The target was a bacterial methionine–tRNA ligase, possibly just one domain of it: MNEENKVENKVDEVVEEGVSDVSLGASDTPTETSATEVTFEEFAKLEIKIGTIKTVEVVEGADKLLRLEVDFGTEERQIVSGIREYFIDPQELVGKQNPFITNLKPRVIRGLESQGMILAAHNGEDFALLDPNVPLPAGTIVR

The starting binder was a nanobody, numbered here sequentially along the chain rather than by an antibody scheme: EVQLVESGGGVVQPGGSLRLSCVASRIIFSLTSMAWYRQTPGNQRDWLATILADGEATYADSVKGRFTVSRDNAKNTVYLQMNSLRPEDTALYYCRDKKYGYWGQGTLVTVSS

Modelled complex:
């Protein structure tokens, strides 16, 4: 089941575009010089930090969502993500580290505020979180 | 290579207490979260507790209130204090690092009257 949660998202449980970041309106068709390349300045606008996952809970009534409490060193954040289905026991995530985008505008998902986005790799059949190759202090900048 | 060595298991009567230790080597222990699991014959390993690098801990409901995990970063050691032991706590106890996922060899706890 590799649907982008379109069926589960028709009830406004996910802000009108749960993964709208990949399906921008108008399907960004290439034009003369509308390259898909970004400038370094554009990339540098993203704030990406290593977070340590402190707690993991399944969201009541939303079997596809996990509610994460994530430590970034000087602050802790709630982050809601649609990754439940990829983990037999989501408690295995507690204590693990991952990069997160930390400067997205907060979103409300199933009544829960989400203050960032966990970065993951997915190709339709395979899914993986992104693990630093050594342990790092929570809040370490990714650039 | 990462190496985890558990110790402190033994035979104890119901209601008794034991303290398990797990010494870790060849990891950056002060930045690494650690966990305890247990396994009974014929069953999968059950998660018991995870302790973050900063000392905060999370527990499975089955042991909350009876078991306490702690760490001593100077000794690269994580501990599991087990109180009010019951026969159903009889198991092989393992520690695990949460960065690389290595397991120790386990230490046996037997609770028997």
């Amino acid at each position: 089941m590799n649907e982008e949660n379109k069926v589960e998202n028709k009830v406004d449980e996910v802000v009108e575009e749960g993964v709208s970041d990949v399906s921008l309106g108008a399907s960004d068709t290439p034009t003369e010089t509308s390259a898909t390349e970004v400038t370094f300045e554009e990339f540098a606008k993203l704030e990406i930090k290593i977070g340590t996952i402190k707690t993991v809970e399944v969201v009541e009534g939303a079997d596809k969502l996990l509610r994460l409490e994530v430590d970034f060193g000087t602050e802790e954040r709630q982050i809601v993500s649609g990754i439940r289905e990829y983990f037999i026991d989501p408690q295995e995530l507690v204590g693990k580290q991952n990069p997160f985008i930390t400067n997205l505008k907060p979103r409300v998902i199933r009544g829960l505020e989400s203050q960032g986005m966990i970065l993951a790799a997915h190709n339709g059949e395979d899914f993986a979180l992104l693990d630093p190759n050594v342990p790092l202090p929570a809040g370490t900048i990714v650039r | 290579e990462v190496q985890l060595v558990e110790s402190g298991g033994g035979v104890v009567q119901p209601g008794g207490s034991l303290r398990l230790s797990c010494v870790a080597s060849r990891i950056i222990f002060s930045l690494t979260s650690m966990a305890w699991y247990r396994q009974t014959p014929g069953n999968q390993r059950d998660w018991l507790a995870t302790i973050l690098a900063d000392g905060e801990a999370t527990y499975a409901d089955s042991v909350k209130g009876r078991f306490t995990v702690s760490r001593d970063n100077a000794k690269n050691t994580v501990y599991l204090q087990m109180n009010s032991l019951r026969p159903e706590d009889t198991a092989l106890y393992y520690c695990r690092d949460k960065k690389y996922g290595y397991w120790g060899q386990g230490t046996l706890v037997t609770v028997s009257s």

The site combined target strand residues around Lys54 and Gly95, a helical stretch bearing Gln91 and Glu92, and the loop from Asp131 to Pro135. The nanobody's CDR1 lay against Pro135, its CDR2 against Val94 and Lys54, and its CDR3 between Glu92 and the loop, while framework residues met the helix. All structures and effects on binding described here came from prediction, not from experiment. Each variant was compared with its parent, the best design up to that point.

The first variant changed threonine 50 to asparagine and lysine 99 to phenylalanine, and its predicted affinity was higher than the parent's. In CDR2, Asn50 kept the packing on target Val94. In CDR3, position 99 gave up a salt bridge to target Asp131 and a hydrogen bond to the Pro132 backbone, but the ring covered Pro132 through Pro135 and reached Gln97. The binder's Lys98 also traded its salt bridge to Glu92 for a hydrogen bond to the Val94 backbone. An aromatic ring plausibly suited the proline-rich loop, though the substitutions could not be credited separately. Both were kept.

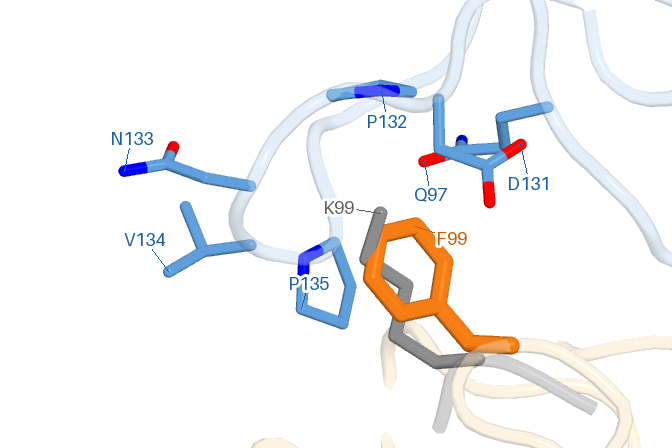
Lysine 99 to phenylalanine beside target Gln97 and Asp131 through Pro135, with the old side chain gray, the new one orange and the target's residues blue. Throughout, dashed lines are the polar contacts of just the one model drawn; only those that persist from model to model count as bonds in the text.

Checked in silico, aspartate 54 to glutamine with phenylalanine 99 to leucine looked like a severe downgrade. The binder's Asp54 had paired with target Lys54, although close to the like charge of Asp71. Losing that salt bridge or the broad face of Phe99 could have mattered, but the variant had no reliable placement to inspect. The parent stayed.

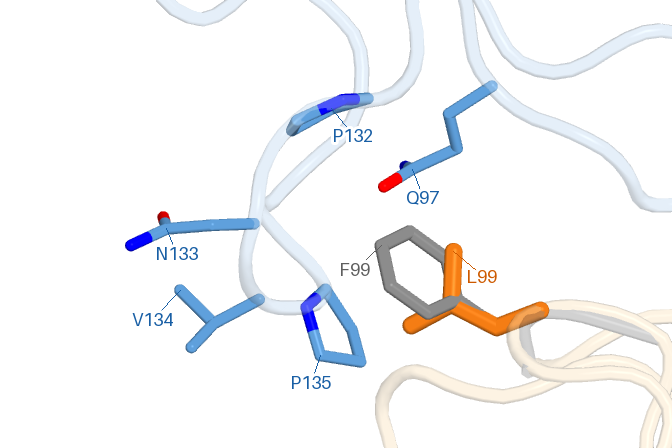
Phenylalanine 99 to leucine, laid onto the parent's pose, near target Gln97 and Pro132 through Pro135.

With isoleucine 28 changed to proline, the binder was expected to bind about equally well. Either nonpolar side chain at this CDR1 position rested on target Pro135, and the substitution was not adopted at this point.

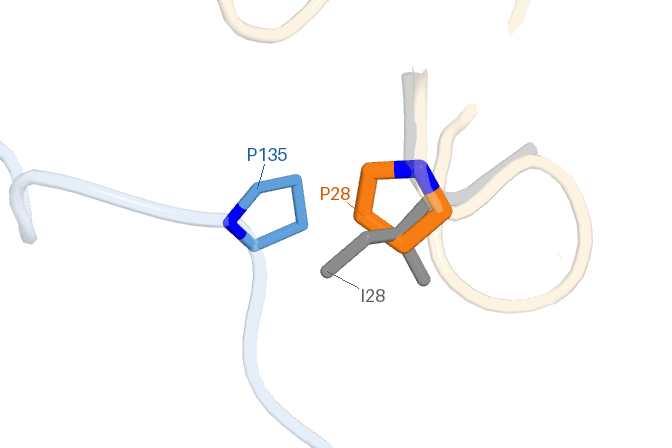
Isoleucine 28 to proline beside target Pro135.

Serine 33 to alanine with glutamate 56 to tyrosine produced tighter modelled binding. Ala33 sat against target Gly95 as the serine had. In CDR2, Tyr56 replaced a salt bridge to target Lys54 with packing on Lys54 and Thr55. A ring can lie along the aliphatic stem of a lysine, which may have been worth more than an exposed ion pair. Both were carried forward.

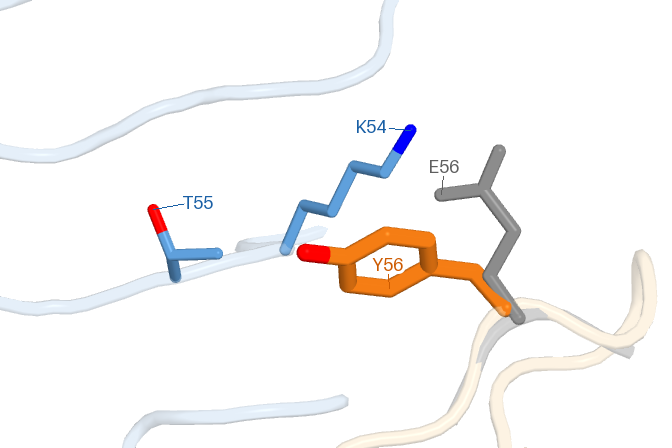
Glutamate 56 to tyrosine beside target Lys54 and Thr55.

Predicted binding by the variant with leucine 31 to isoleucine and tyrosine 56 to aspartate trailed the parent's by a wide margin. Leu31 had lain across target Pro135, Leu136 and Pro137, and Tyr56 across Lys54 and Thr55. Earlier branching at 31 or the loss of the ring might have disturbed the fit, but the pose was too uncertain to tell. Neither was kept.

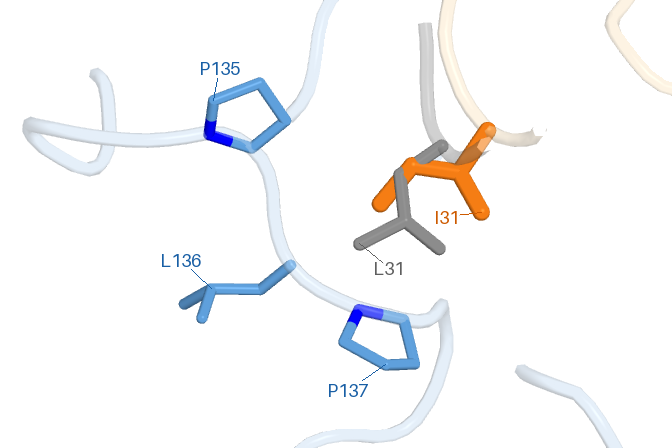
Leucine 31 to isoleucine near target Pro135, Leu136 and Pro137.

Leucine 31 to arginine with tyrosine 56 to isoleucine made computed binding weaker. Arg31 preserved the leucine's packing and added a hydrogen bond to the backbone of target Pro135, whereas Ile56 only grazed Lys54. The lost ring contact seemed the likelier cause, and the pair was dropped.

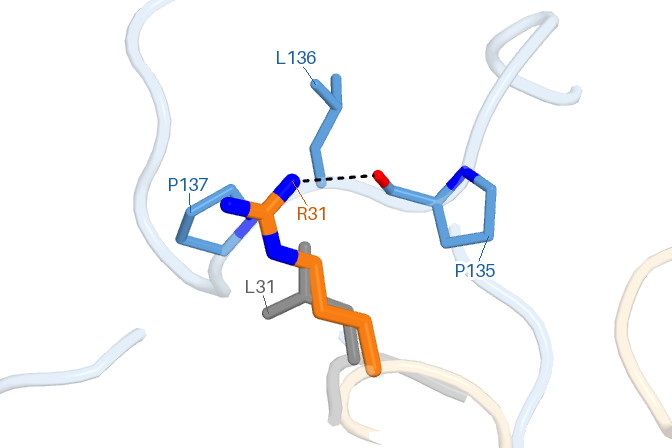
Leucine 31 to arginine beside target Pro135, Leu136 and Pro137.

The variant combining isoleucine 28 to proline with lysine 98 to glutamine had higher predicted affinity. Pro28 still lay on target Pro135. Where Lys98 had bonded to the backbone of Val94, the amide of Gln98 engaged that of Gln91 too. The binder's Tyr37 gained a hydrogen bond to target Asp89 and its Asn50 another to Gln91, against which Trp47 now packed. Meanwhile Leu31 withdrew from Leu136 and Pro137, and Phe99 from Asn133. Since the proline alone had been neutral in an earlier parent, the glutamine probably drove the gain. Both were retained.

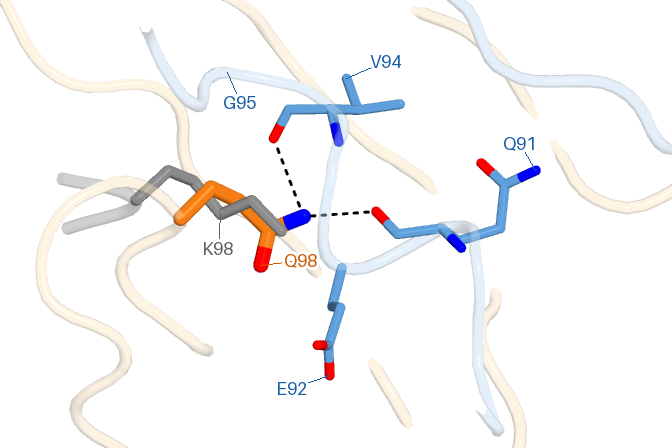
Lysine 98 to glutamine among target Gln91, Glu92, Val94 and Gly95.

Asparagine 50 to glutamine with glutamine 98 to aspartate looked much worse in the calculation, and no dependable pose emerged. Both parent residues had hydrogen bonded to target Gln91. A longer amide at 50 could have overshot, while aspartate cannot donate to backbone carbonyls and may have been repelled by target Glu92. The variant was discarded.

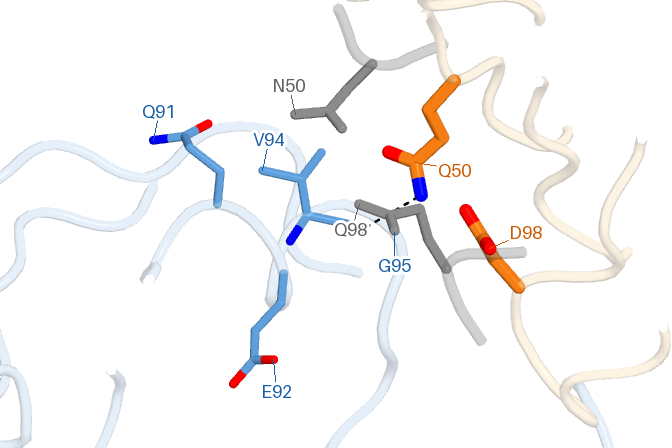
Glutamine 98 to aspartate and asparagine 50 to glutamine near target Gln91, Glu92, Val94 and Gly95.

With alanine 33 to isoleucine and arginine 96 to isoleucine, the binder was expected to bind far worse. Its Ala33 had only brushed target Val94 and Gly95, and its Arg96 had scarcely reached Glu92, so the old contacts explained little. Crowding at 33 or a changed CDR3 shape was possible, but the model could not place the variant with confidence. The parent stood.

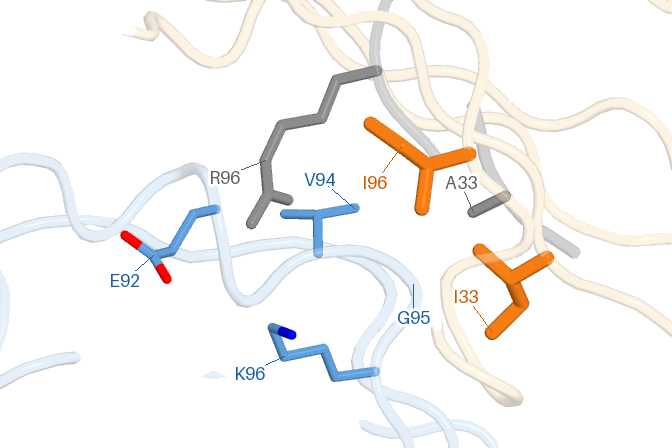
Alanine 33 to isoleucine and arginine 96 to isoleucine near target Glu92, Val94, Gly95 and Lys96.

Returning asparagine 50 to threonine, on its own, produced much weaker predicted binding. Threonine still packed on target Val94, but the hydrogen bond to Gln91 disappeared, as did the one from the binder's Tyr37 to Asp89. This suggested that the amide helped hold the surrounding polar network in register. Asn50 remained.

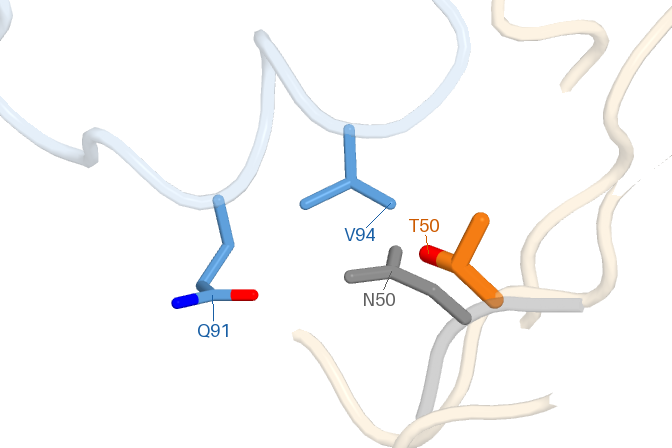
Asparagine 50 to threonine beside target Gln91 and Val94.

Modelled binding with phenylalanine 99 to glutamine and tyrosine 100 to asparagine fell far behind the parent's. Gln99 made a backbone hydrogen bond to target Lys96 but lost the ring's packing on Gln97 and the loop, and Asn100 lost even the tyrosine's light touch there. The binder's Pro28 also left Pro135, and Gln98 released Val94. Polar side chains apparently could not replace the aromatic cover, and both were rejected.

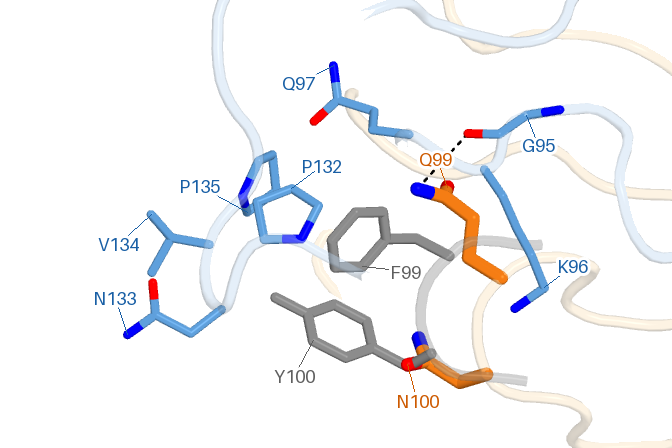
Phenylalanine 99 to glutamine and tyrosine 100 to asparagine near target Gly95 through Gln97 and Pro132 through Pro135.

Leucine 31 to glutamine made predicted binding stronger. Both side chains packed on target Pro135, so the contacts did not explain the gain. With Leu136 and Pro137 no longer engaged, a polar tip may simply have been more comfortable there. Gln31 joined the parent.

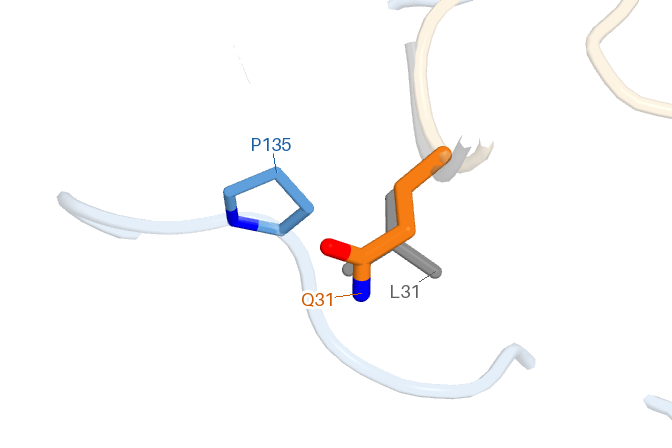
Leucine 31 to glutamine beside target Pro135.

The variant with asparagine 50 to glutamine and leucine 52 to glutamine had far lower computed affinity and no trustworthy pose. It lengthened the amide that had reached target Gln91 and put a polar group where Leu52 had packed on Lys54. Either could have been responsible, and neither was kept.

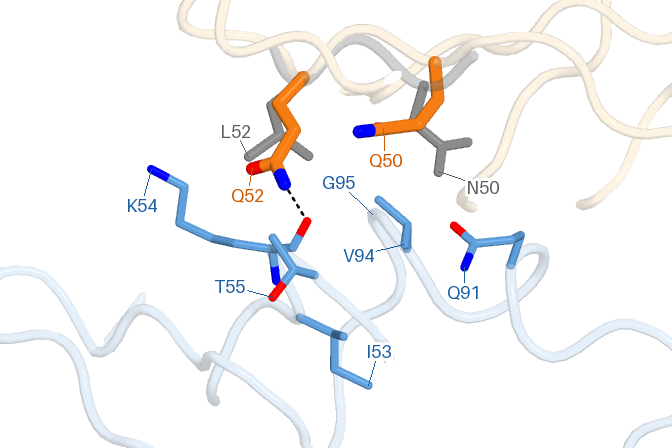
Leucine 52 to glutamine and asparagine 50 to glutamine near target Ile53 through Thr55, Gln91, Val94 and Gly95.

In silico, asparagine 50 to aspartate with leucine 52 to glutamate looked like a large downgrade. Glutamate might have paired with target Lys54, but it sacrificed the leucine's nonpolar surface, and Asp50 would have placed a charge against Val94. These explanations remained guesses, since the complex was not modelled convincingly. The parent was unchanged.

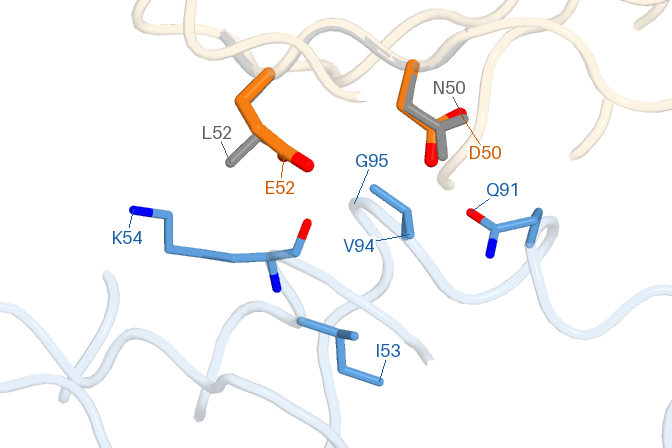
Leucine 52 to glutamate and asparagine 50 to aspartate, laid onto the parent's pose, near target Ile53, Lys54, Gln91, Val94 and Gly95.

With glutamine 31 to phenylalanine and asparagine 50 to tyrosine, the binder was predicted to bind much worse, again without a credible pose. Rings replaced the amides facing target Pro135 and Gln91. Tyr50 was the stronger suspect, given how sensitive that position had been, and the pair was set aside.

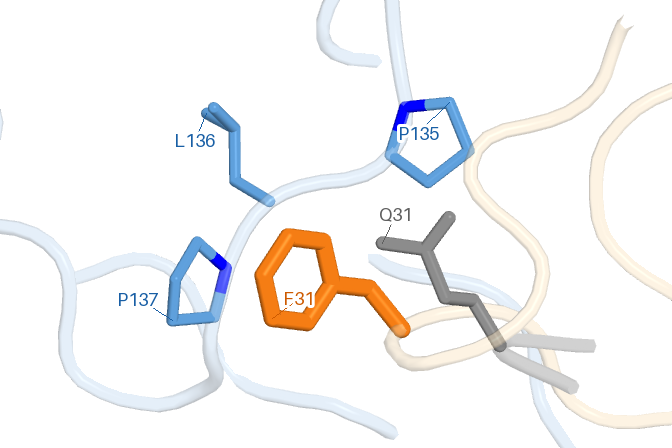
Glutamine 31 to phenylalanine near target Pro135, Leu136 and Pro137.

Threonine 32 to isoleucine with glycine 101 to arginine produced tighter predicted binding. In CDR1, Ile32 turned a glancing contact with target Pro135 into real packing. In CDR3, where glycine had made no lasting contact, Arg101 formed a salt bridge to target Asp131, despite the nearby positive charge of Lys96. Either could have contributed, and both were kept.

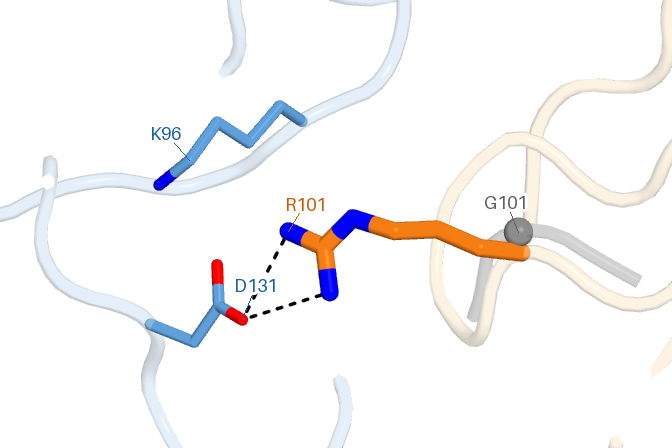
Glycine 101 to arginine beside target Lys96 and Asp131.

That variant was the best overall, with a confidently modelled interface and predicted binding far better than the start's: EVQLVESGGGVVQPGGSLRLSCVASRIPFSQIAMAWYRQTPGNQRDWLANILADGYATYADSVKGRFTVSRDNAKNTVYLQMNSLRPEDTALYYCRDQFYRYWGQGTLVTVSS

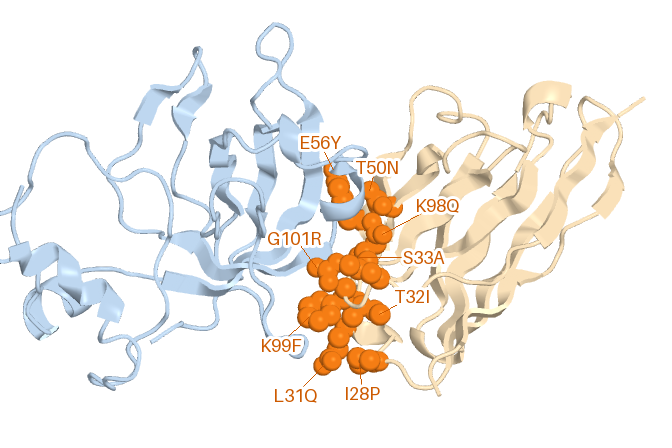
The whole final complex, with the target pale blue, the binder pale orange and the side chains that differ from the start as orange spheres.

The predictions favored a polar network at the target's helix and close packing on either side. Target Gln91 and Val94 were best served by neutral amides, Asn50 and Gln98, supported by framework Trp47 on Gln91 and Tyr37 on Asp89. The target's proline-rich loop suited an aromatic Phe99, with Pro28, Gln31, Ile32 and Tyr100 gathered around Pro135 and Arg101 reaching Asp131. Target Lys54 appeared to prefer packing from Leu52 and Tyr56 over acidic partners at those positions. Replacing Asn50 was the clearest thing to avoid. On the evidence of paired substitutions only, the models also disfavored removing the rings at binder positions 56 and 99, making 52 polar, placing an acid at 98, or enlarging Ala33 while removing Arg96.